The target is Replication factor A protein 3 from Galdieria.

Target sequence: MTTVSALPTEKAPFVNGSTIRQYVGKKVFIAGKVISLREGTLLVQTSDQQQLQIFGSRCTVGEGVPILCLVFVSPNGTATEIQTFPAGNNFDLNLYEEVSKFCNGPFASLF

Starting binder: QEEEFESDEEIDEVIEEYFEDLEEAAEKGEDVQEAIKKGVKIAKKNKKFAKKLKKAALKALKKAKKKGKKKLLLKLAYKVLKLLIILLAQ

This is the structural model for those sequences.
């Protein structure tokens, strides 16, 4: 049985398609909508409307459905899945994007 | 039904007190993780509370453009929003 307490204290930042490449070799959260899933390769439209390939995905969520992923960032503009949260249509991608901008924008030094 | 509230004003008061308590505990160097989770757990069970908590935390983030004493509030609001986002994804 999984608790929330360990994962919410994870220091992985919230990122988007525009900022993820700054985190090569690090763990990050990324949210978006599923574009496709084929043979464990997940294609996601990120919260800022870019595309990201995530390899090694165990995601079973259908196309067009929002997800939140913890991933490891690869050098070639892709990522490897650590964990996917089945967010569903109630997940607020706009909220996620707003928070990710604070984390990576002019106020990043405060985090 | 412990998560029921009599009015919108009651919810506003609970949220205001919630952030005041978090800020006070953080200033004392206390661990705020369990307190943050309490508010988010209420939000999971009460949609009106969740909307108001989201608005209050976003307002706190936007006000934190002021430096100095607002740094703590910014960090707390960010942690509340991050936990809320992750919990709502489950």

All structures and binding outcomes here are computed predictions, and none has been measured.

## Step 1: Larger rings

Problem: What does K37H+Y78W+I85W+A89Y do to the starting binder?

Solution: Predicted binding is greatly reduced, with no reliable placement on the target, so the edits are dropped. Originally, binder Lys37 touches target Ser5, Tyr78 meets Val99, Cys103 and Phe111, Ile85 nestles among Phe14, Phe91, Leu95, Tyr96 and Val99, and Ala89 meets Leu68, Ala87 and Phe91. Bigger rings may crowd these mostly hydrophobic sites, though no single edit can be blamed.

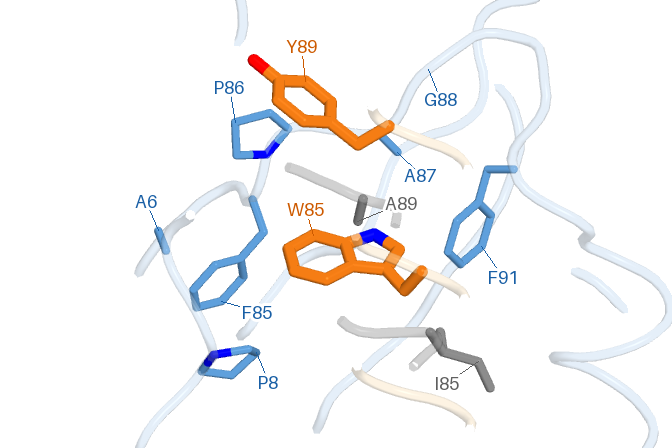
I85W+A89Y near target Phe85, Ala87 and Phe91, with old side chains gray, new ones orange and target residues blue. In every panel, a dashed line is a polar contact in that particular model; the text follows the consensus of the predictions, so the two can differ.

## Step 2: Along helix 4

Problem: How does K71I+Y78V+L81F+I85S compare with the start?

Solution: Predicted binding is again sharply reduced, and the complex is too uncertain to read. Binder Lys71 originally touches target Leu110, and Leu81 meets Leu95 and Val99. A small, polar serine at 85 may suit its oily surroundings poorly, but the effects are entangled. The starting design stays.

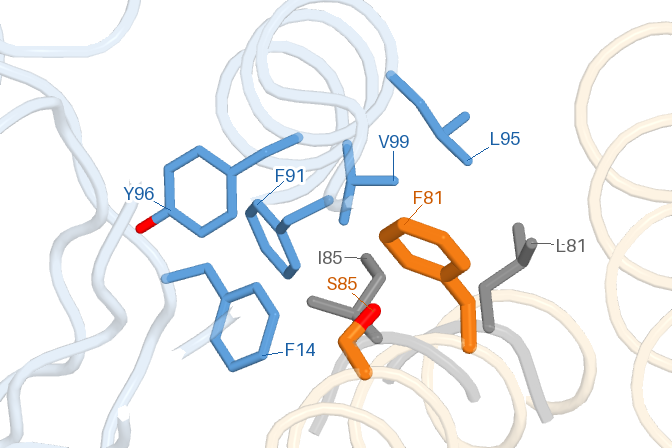
I85S+L81F beside target Phe14, Phe91, Leu95, Tyr96 and Val99.

## Step 3: Lysine 54

Problem: What follows from K54Q, which removes a charge in helix 3?

Solution: Predicted binding is essentially unchanged, and the edit is not kept. Glutamine gives up the lysine's salt bridge to target Asp92 but still rests against Leu95. That charge pair apparently contributes little.

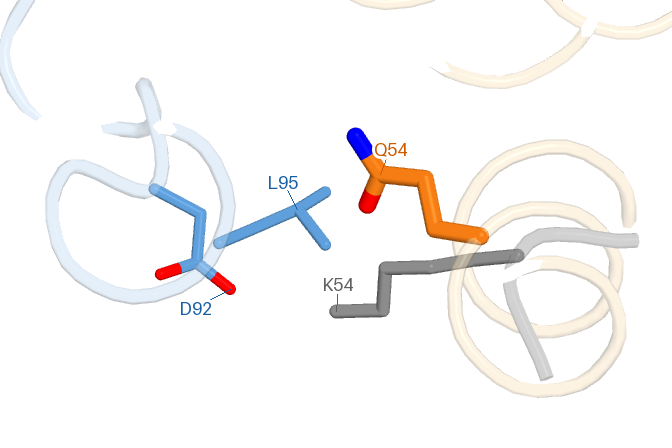
K54Q with target Asp92 and Leu95.

## Step 4: Leucine 81

Problem: What does L81F do on its own in helix 4?

Solution: It greatly reduces predicted binding and is discarded. Binder Leu81 lies against Leu95 and Val99 on a target helix, whereas the variant finds no dependable position. Both side chains are hydrophobic, so the rigid ring's size or shape is the likely trouble. This edit could by itself account for step 2.

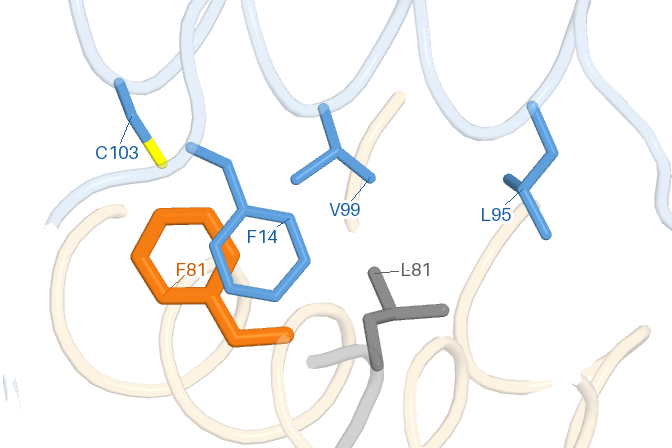
L81F near target Phe14, Leu95, Val99 and Cys103.

## Step 5: Leucine 74

Problem: How does the binder respond to L74A, a shorter side chain in helix 4?

Solution: Predicted binding is improved, making this the best design so far. The leucine presses on target Leu110 and Phe111, while alanine only grazes Phe111. Less contact does not explain the gain, though a smaller residue might let the helix settle more comfortably.

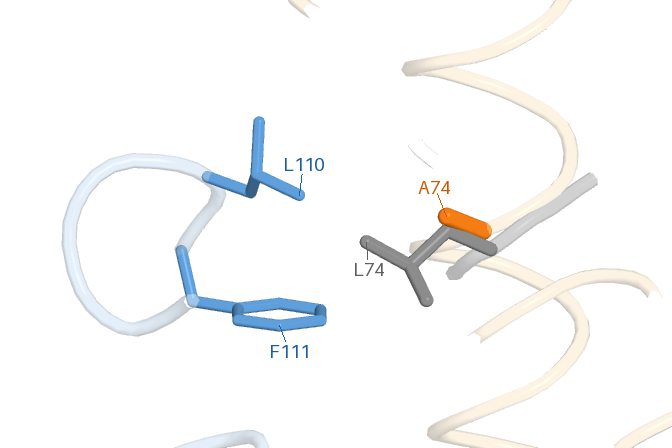
L74A with target Leu110 and Phe111.

## Step 6: Lysine 75

Problem: With Ala74 in place, what is the effect of neighbouring K75I?

Solution: The edit leaves predicted binding about the same and is set aside. The lysine brushes target Leu110, and isoleucine brushes Leu110 and Phe111. This position seems too peripheral for added hydrophobicity to matter.

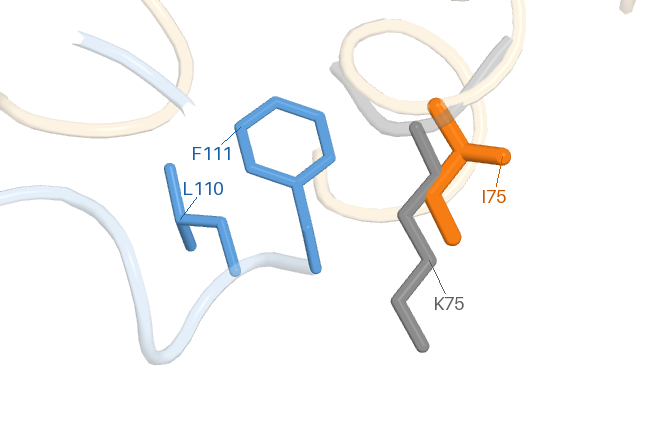
K75I with target Leu110 and Phe111.

## Step 7: Moving leucines

Problem: What happens with L58A+L61A+A74L+L87M, spanning helices 3 and 4?

Solution: Predicted binding is reduced, so none is retained. Binder positions 58, 61 and 87 lose hold of target Leu95, Phe102 and Val4, respectively. The binder shifts, and the restored Leu74 meets target Phe102, Phe107 and Leu110. New polar contacts with target Glu10 evidently do not compensate. Lost hydrophobic packing and the reversal of step 5 may both contribute.

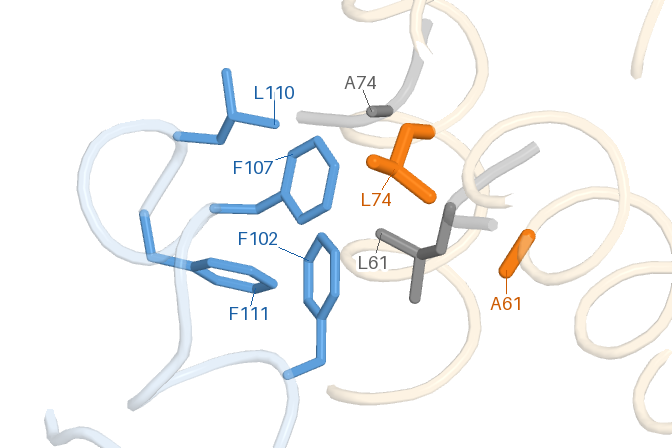
A74L+L61A near target Phe102, Phe107, Leu110 and Phe111.

## Step 8: Lysine 62

Problem: Does K62R, in helix 3, alter the best design so far?

Solution: Predicted binding holds steady, and lysine stays. Arginine trades packing against target Phe102 for a salt bridge with Glu98, which binder Leu58 now also touches. The exchange appears roughly even, perhaps because water competes for charged groups.

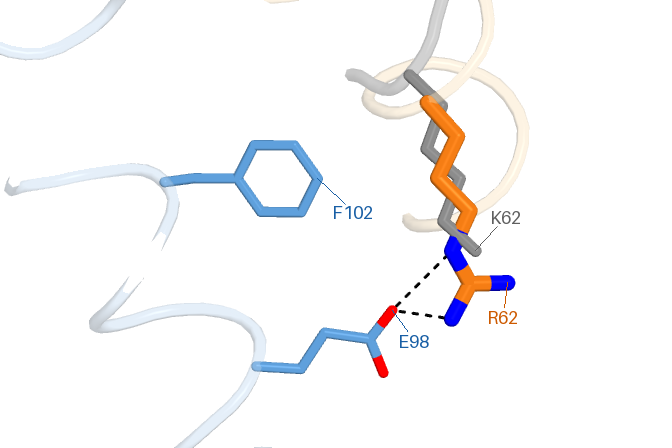
K62R with target Glu98 and Phe102.

## Step 9: Lysine 82

Problem: What comes of K82Y in helix 4?

Solution: Predicted binding is improved, and the edit joins L74A. Like the lysine, tyrosine hydrogen-bonds to the backbone of target Ala12 and touches Phe14, but it also reaches Phe29. A ring with a polar tip plausibly suits this mix of aromatic side chains and loop backbone. Elsewhere, binder Leu81 gains contact with target Leu95, while binder Ala89 loses its backbone hydrogen bond to target Ala87.

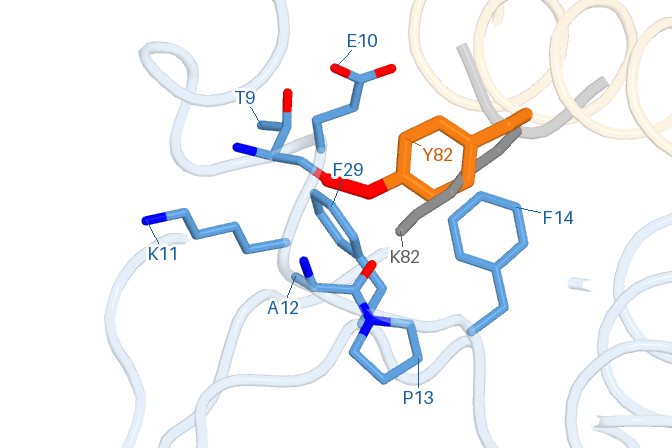
K82Y with target Ala12, Phe14 and Phe29.

## Step 10: Leucine 61

Problem: How does L61Y fare in helix 3?

Solution: Predicted binding is heavily reduced, and leucine is retained. Binder Leu61 sits against target Phe102 and Phe111, but the tyrosine variant cannot be placed with confidence. Its ring may be too bulky, or its hydroxyl may lack a partner among these nonpolar residues.

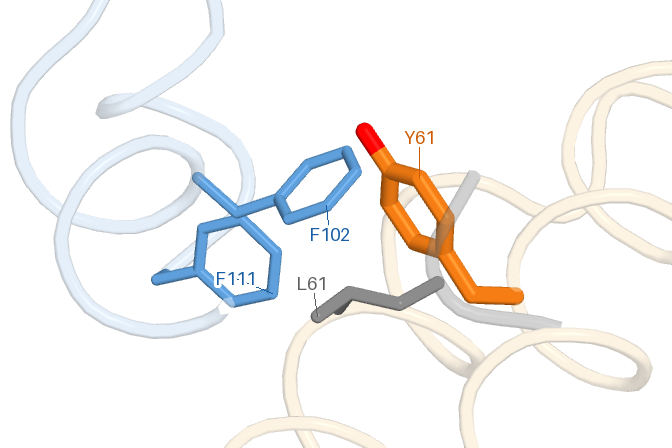
L61Y laid onto the earlier design's pose, with target Phe102 and Phe111.

## Step 11: Isoleucine 85

Problem: What does trimming helix 4 with I85A do?

Solution: The result is a large reduction in predicted binding, so Ile85 stays. It fills the space among target Phe14, Phe91, Leu95, Tyr96 and Val99, and without it no trustworthy complex emerges. Alanine probably leaves a hydrophobic cavity unfilled.

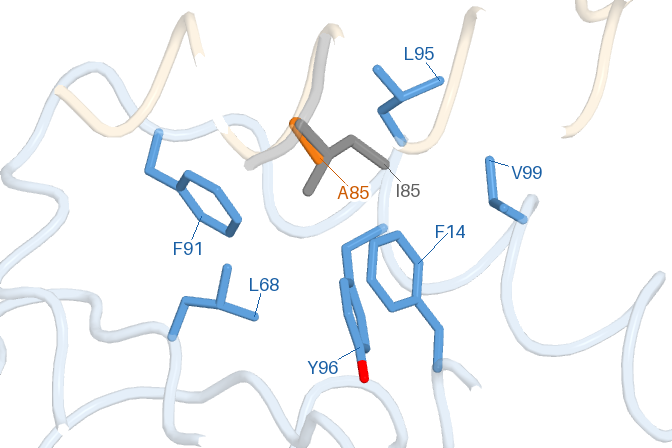
I85A laid onto the earlier design's pose, among target Phe14, Phe91, Leu95, Tyr96 and Val99.

## Step 12: Hydrophobic bulk

Problem: What is the effect of K65I+K75W+Y82W+I86F, across helices 3 and 4?

Solution: Predicted binding is reduced steeply, the binder's position becomes uncertain, and the set is dropped. Beforehand, binder Lys65 rests on target Phe102 and Phe107, Lys75 skims Leu110 and Phe111, and Tyr82 and Ile86 share Phe14 and Phe29. Enlarging both of the latter pair may overfill that patch, but the edits cannot be separated here.

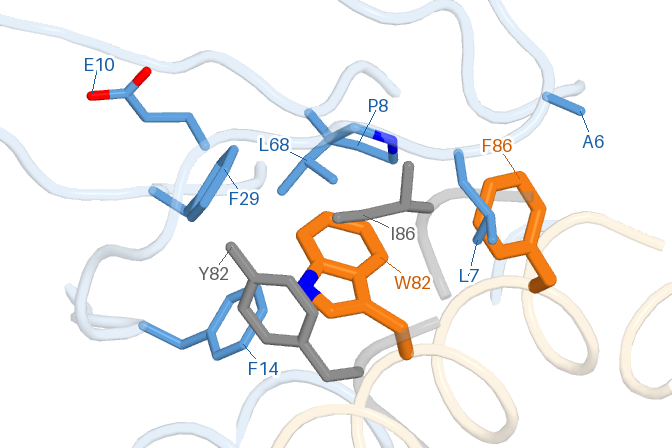
Y82W+I86F near target Pro8, Phe14 and Phe29.

## Step 13: Mixed substitutions

Problem: How does K54Q+Y78L+K79R+I86L, in the same helices, compare with the best design so far?

Solution: Predicted binding is improved, and all four edits are carried forward. Binder Gln54 keeps target Leu95 without the Asp92 salt bridge. Leu78 keeps Phe111 but releases Val99 and Cys103, Leu86 preserves the contacts with Phe14 and Phe29, and position 79 still has no lasting partner.

Binder Lys62 gains a salt bridge to target Glu98, while binder Leu81 and Tyr82 lose target Leu95 and Phe29, respectively. The contacts offer no clear explanation. K54Q was neutral earlier, and none of the others is tested alone.

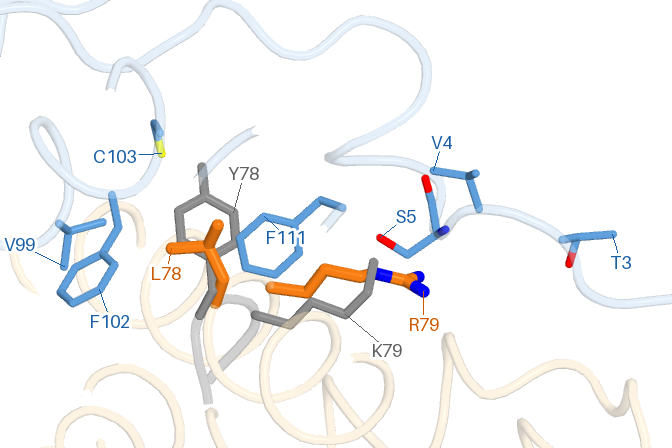
Y78L+K79R with target Val4, Val99, Cys103 and Phe111.

## Step 14: Across the helices

Problem: What follows from A26H+Q33W+L58K+Y82V, with one edit in each helix?

Solution: Predicted binding is strongly reduced, leaving no credible arrangement and no edit to keep. Binder Ala26 and Gln33 have no persistent target contacts to lose. L58K puts a charge where leucine meets target Leu95, and valine cannot reproduce the tyrosine's reach to target Lys11, Ala12 and Phe14. These two are plausible, unproven causes.

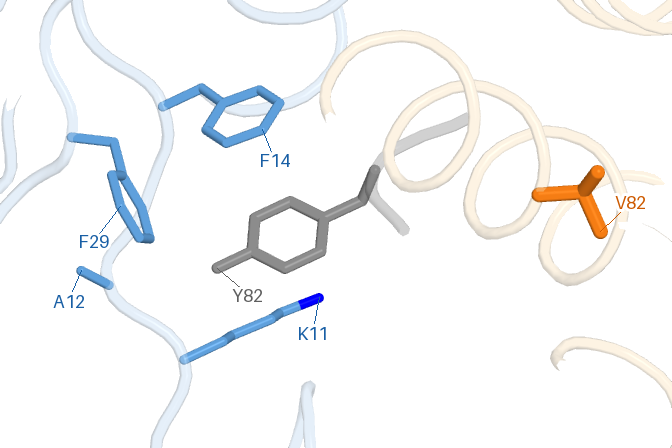
Y82V laid onto the earlier design's pose, with target Lys11, Ala12, Phe14 and Phe29.

## Step 15: Lysine 65

Problem: What does the charge reversal K65E do in helix 3?

Solution: Predicted binding is practically unchanged, and the edit is not adopted. Glutamate keeps target Phe102 but loses Phe107, while binder Leu78, Leu86 and Leu87 pick up target Phe102, Pro8 and Leu7, respectively. The sign of the charge seems unimportant here.

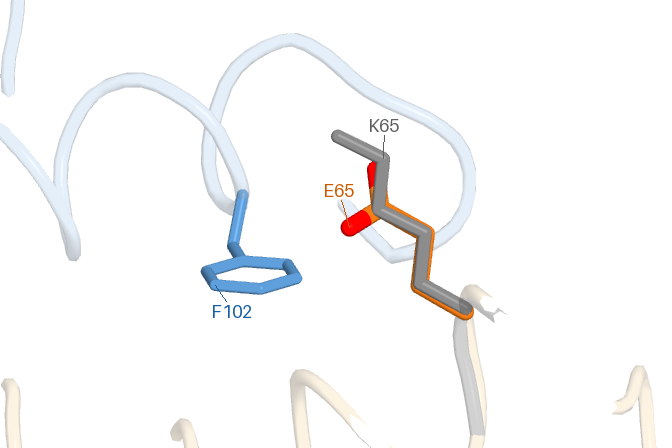
K65E beside target Phe102, with the old binder laid onto the new pose.

## Step 16: Lysines and alanines

Problem: How does L58K+L61A+Y82K+I85A fare across helices 3 and 4?

Solution: Predicted binding is greatly reduced, and the edits are discarded. The binder shifts, with its Lys58 leaving target Leu95 for a salt bridge to Glu98, in place of the one from binder Lys62. Binder Ala61 loses target Phe107, Lys82 keeps the Ala12 hydrogen bond, and Ala85 retains only Phe14 and Leu95. Step 11 suggests that I85A could be enough to cause the decline.

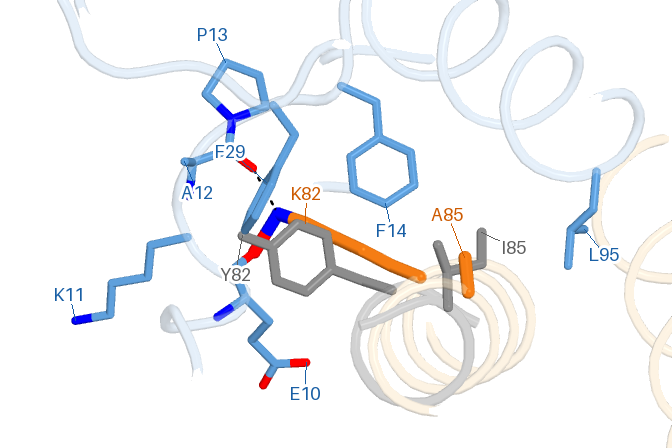
Y82K+I85A near target Ala12, Phe14, Phe29 and Leu95.

## Step 17: Tyrosine 82

Problem: What does Y82W do by itself?

Solution: Predicted binding is reduced, so tyrosine stays. Tryptophan keeps target Lys11, Phe14 and the Ala12 backbone hydrogen bond, and adds Phe111. The contacts alone do not explain the loss, although the larger ring may fit less comfortably.

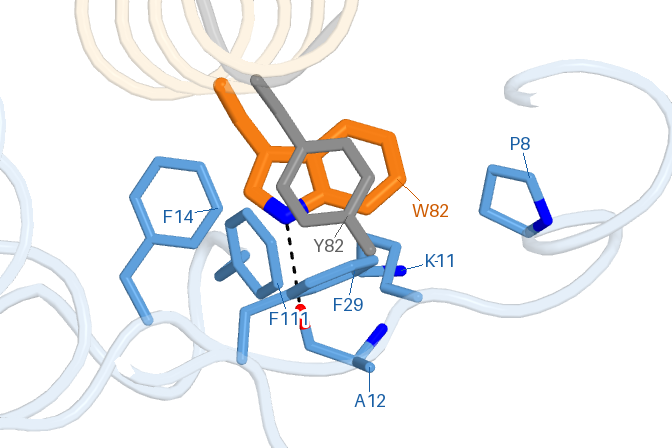
Y82W with target Lys11, Ala12, Phe14 and Phe111.

## What the predictions favor

The best design overall comes from step 13. It carries K54Q+L74A+Y78L+K79R+K82Y+I86L, with a confidently modelled interface and predicted binding greatly improved over the start.

Final binder: QEEEFESDEEIDEVIEEYFEDLEEAAEKGEDVQEAIKKGVKIAKKNKKFAKKLQKAALKALKKAKKKGKKKLLAKLALRVLYLLILLLAQ

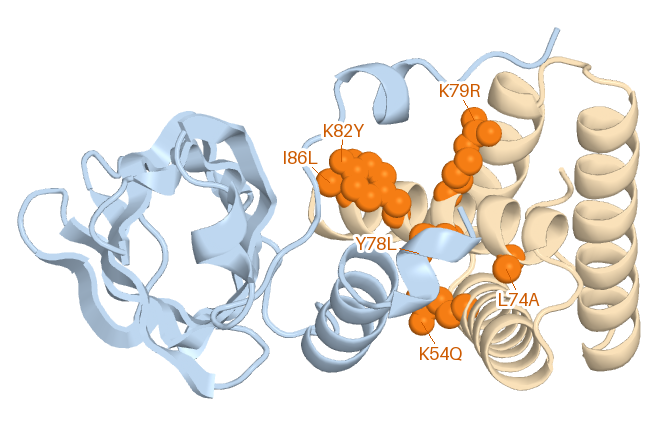
The whole final complex, with the target pale blue, the binder pale orange and side chains that differ from the start as orange spheres.

The predictions favor closely fitted hydrophobic side chains on binder helices 3 and 4. Ile85 is central, filling the pocket lined by target Phe14, Phe91, Leu95, Tyr96 and Val99. Leucine is favored at 81, against target Val99, and at 61, against Phe102 and Phe107. At 82, tyrosine does better than lysine or tryptophan, combining packing on target Phe14 with a hydrogen bond to the Ala12 backbone. Alanine is preferred to leucine at 74.

Binder Leu58, Leu78, Leu86 and Ala89 extend the nonpolar surface, meeting target Leu95, Phe111, Phe29 and Phe91, respectively, though none is tested alone. Polar side chains are tolerated at 54, 62 and 65, where making or breaking a salt bridge, or reversing a charge, changes little.

The predictions argue against shrinking Ile85, placing aromatic rings at 61 or 81, and enlarging Tyr82. For this target, they favor fit over added bulk or extra contacts.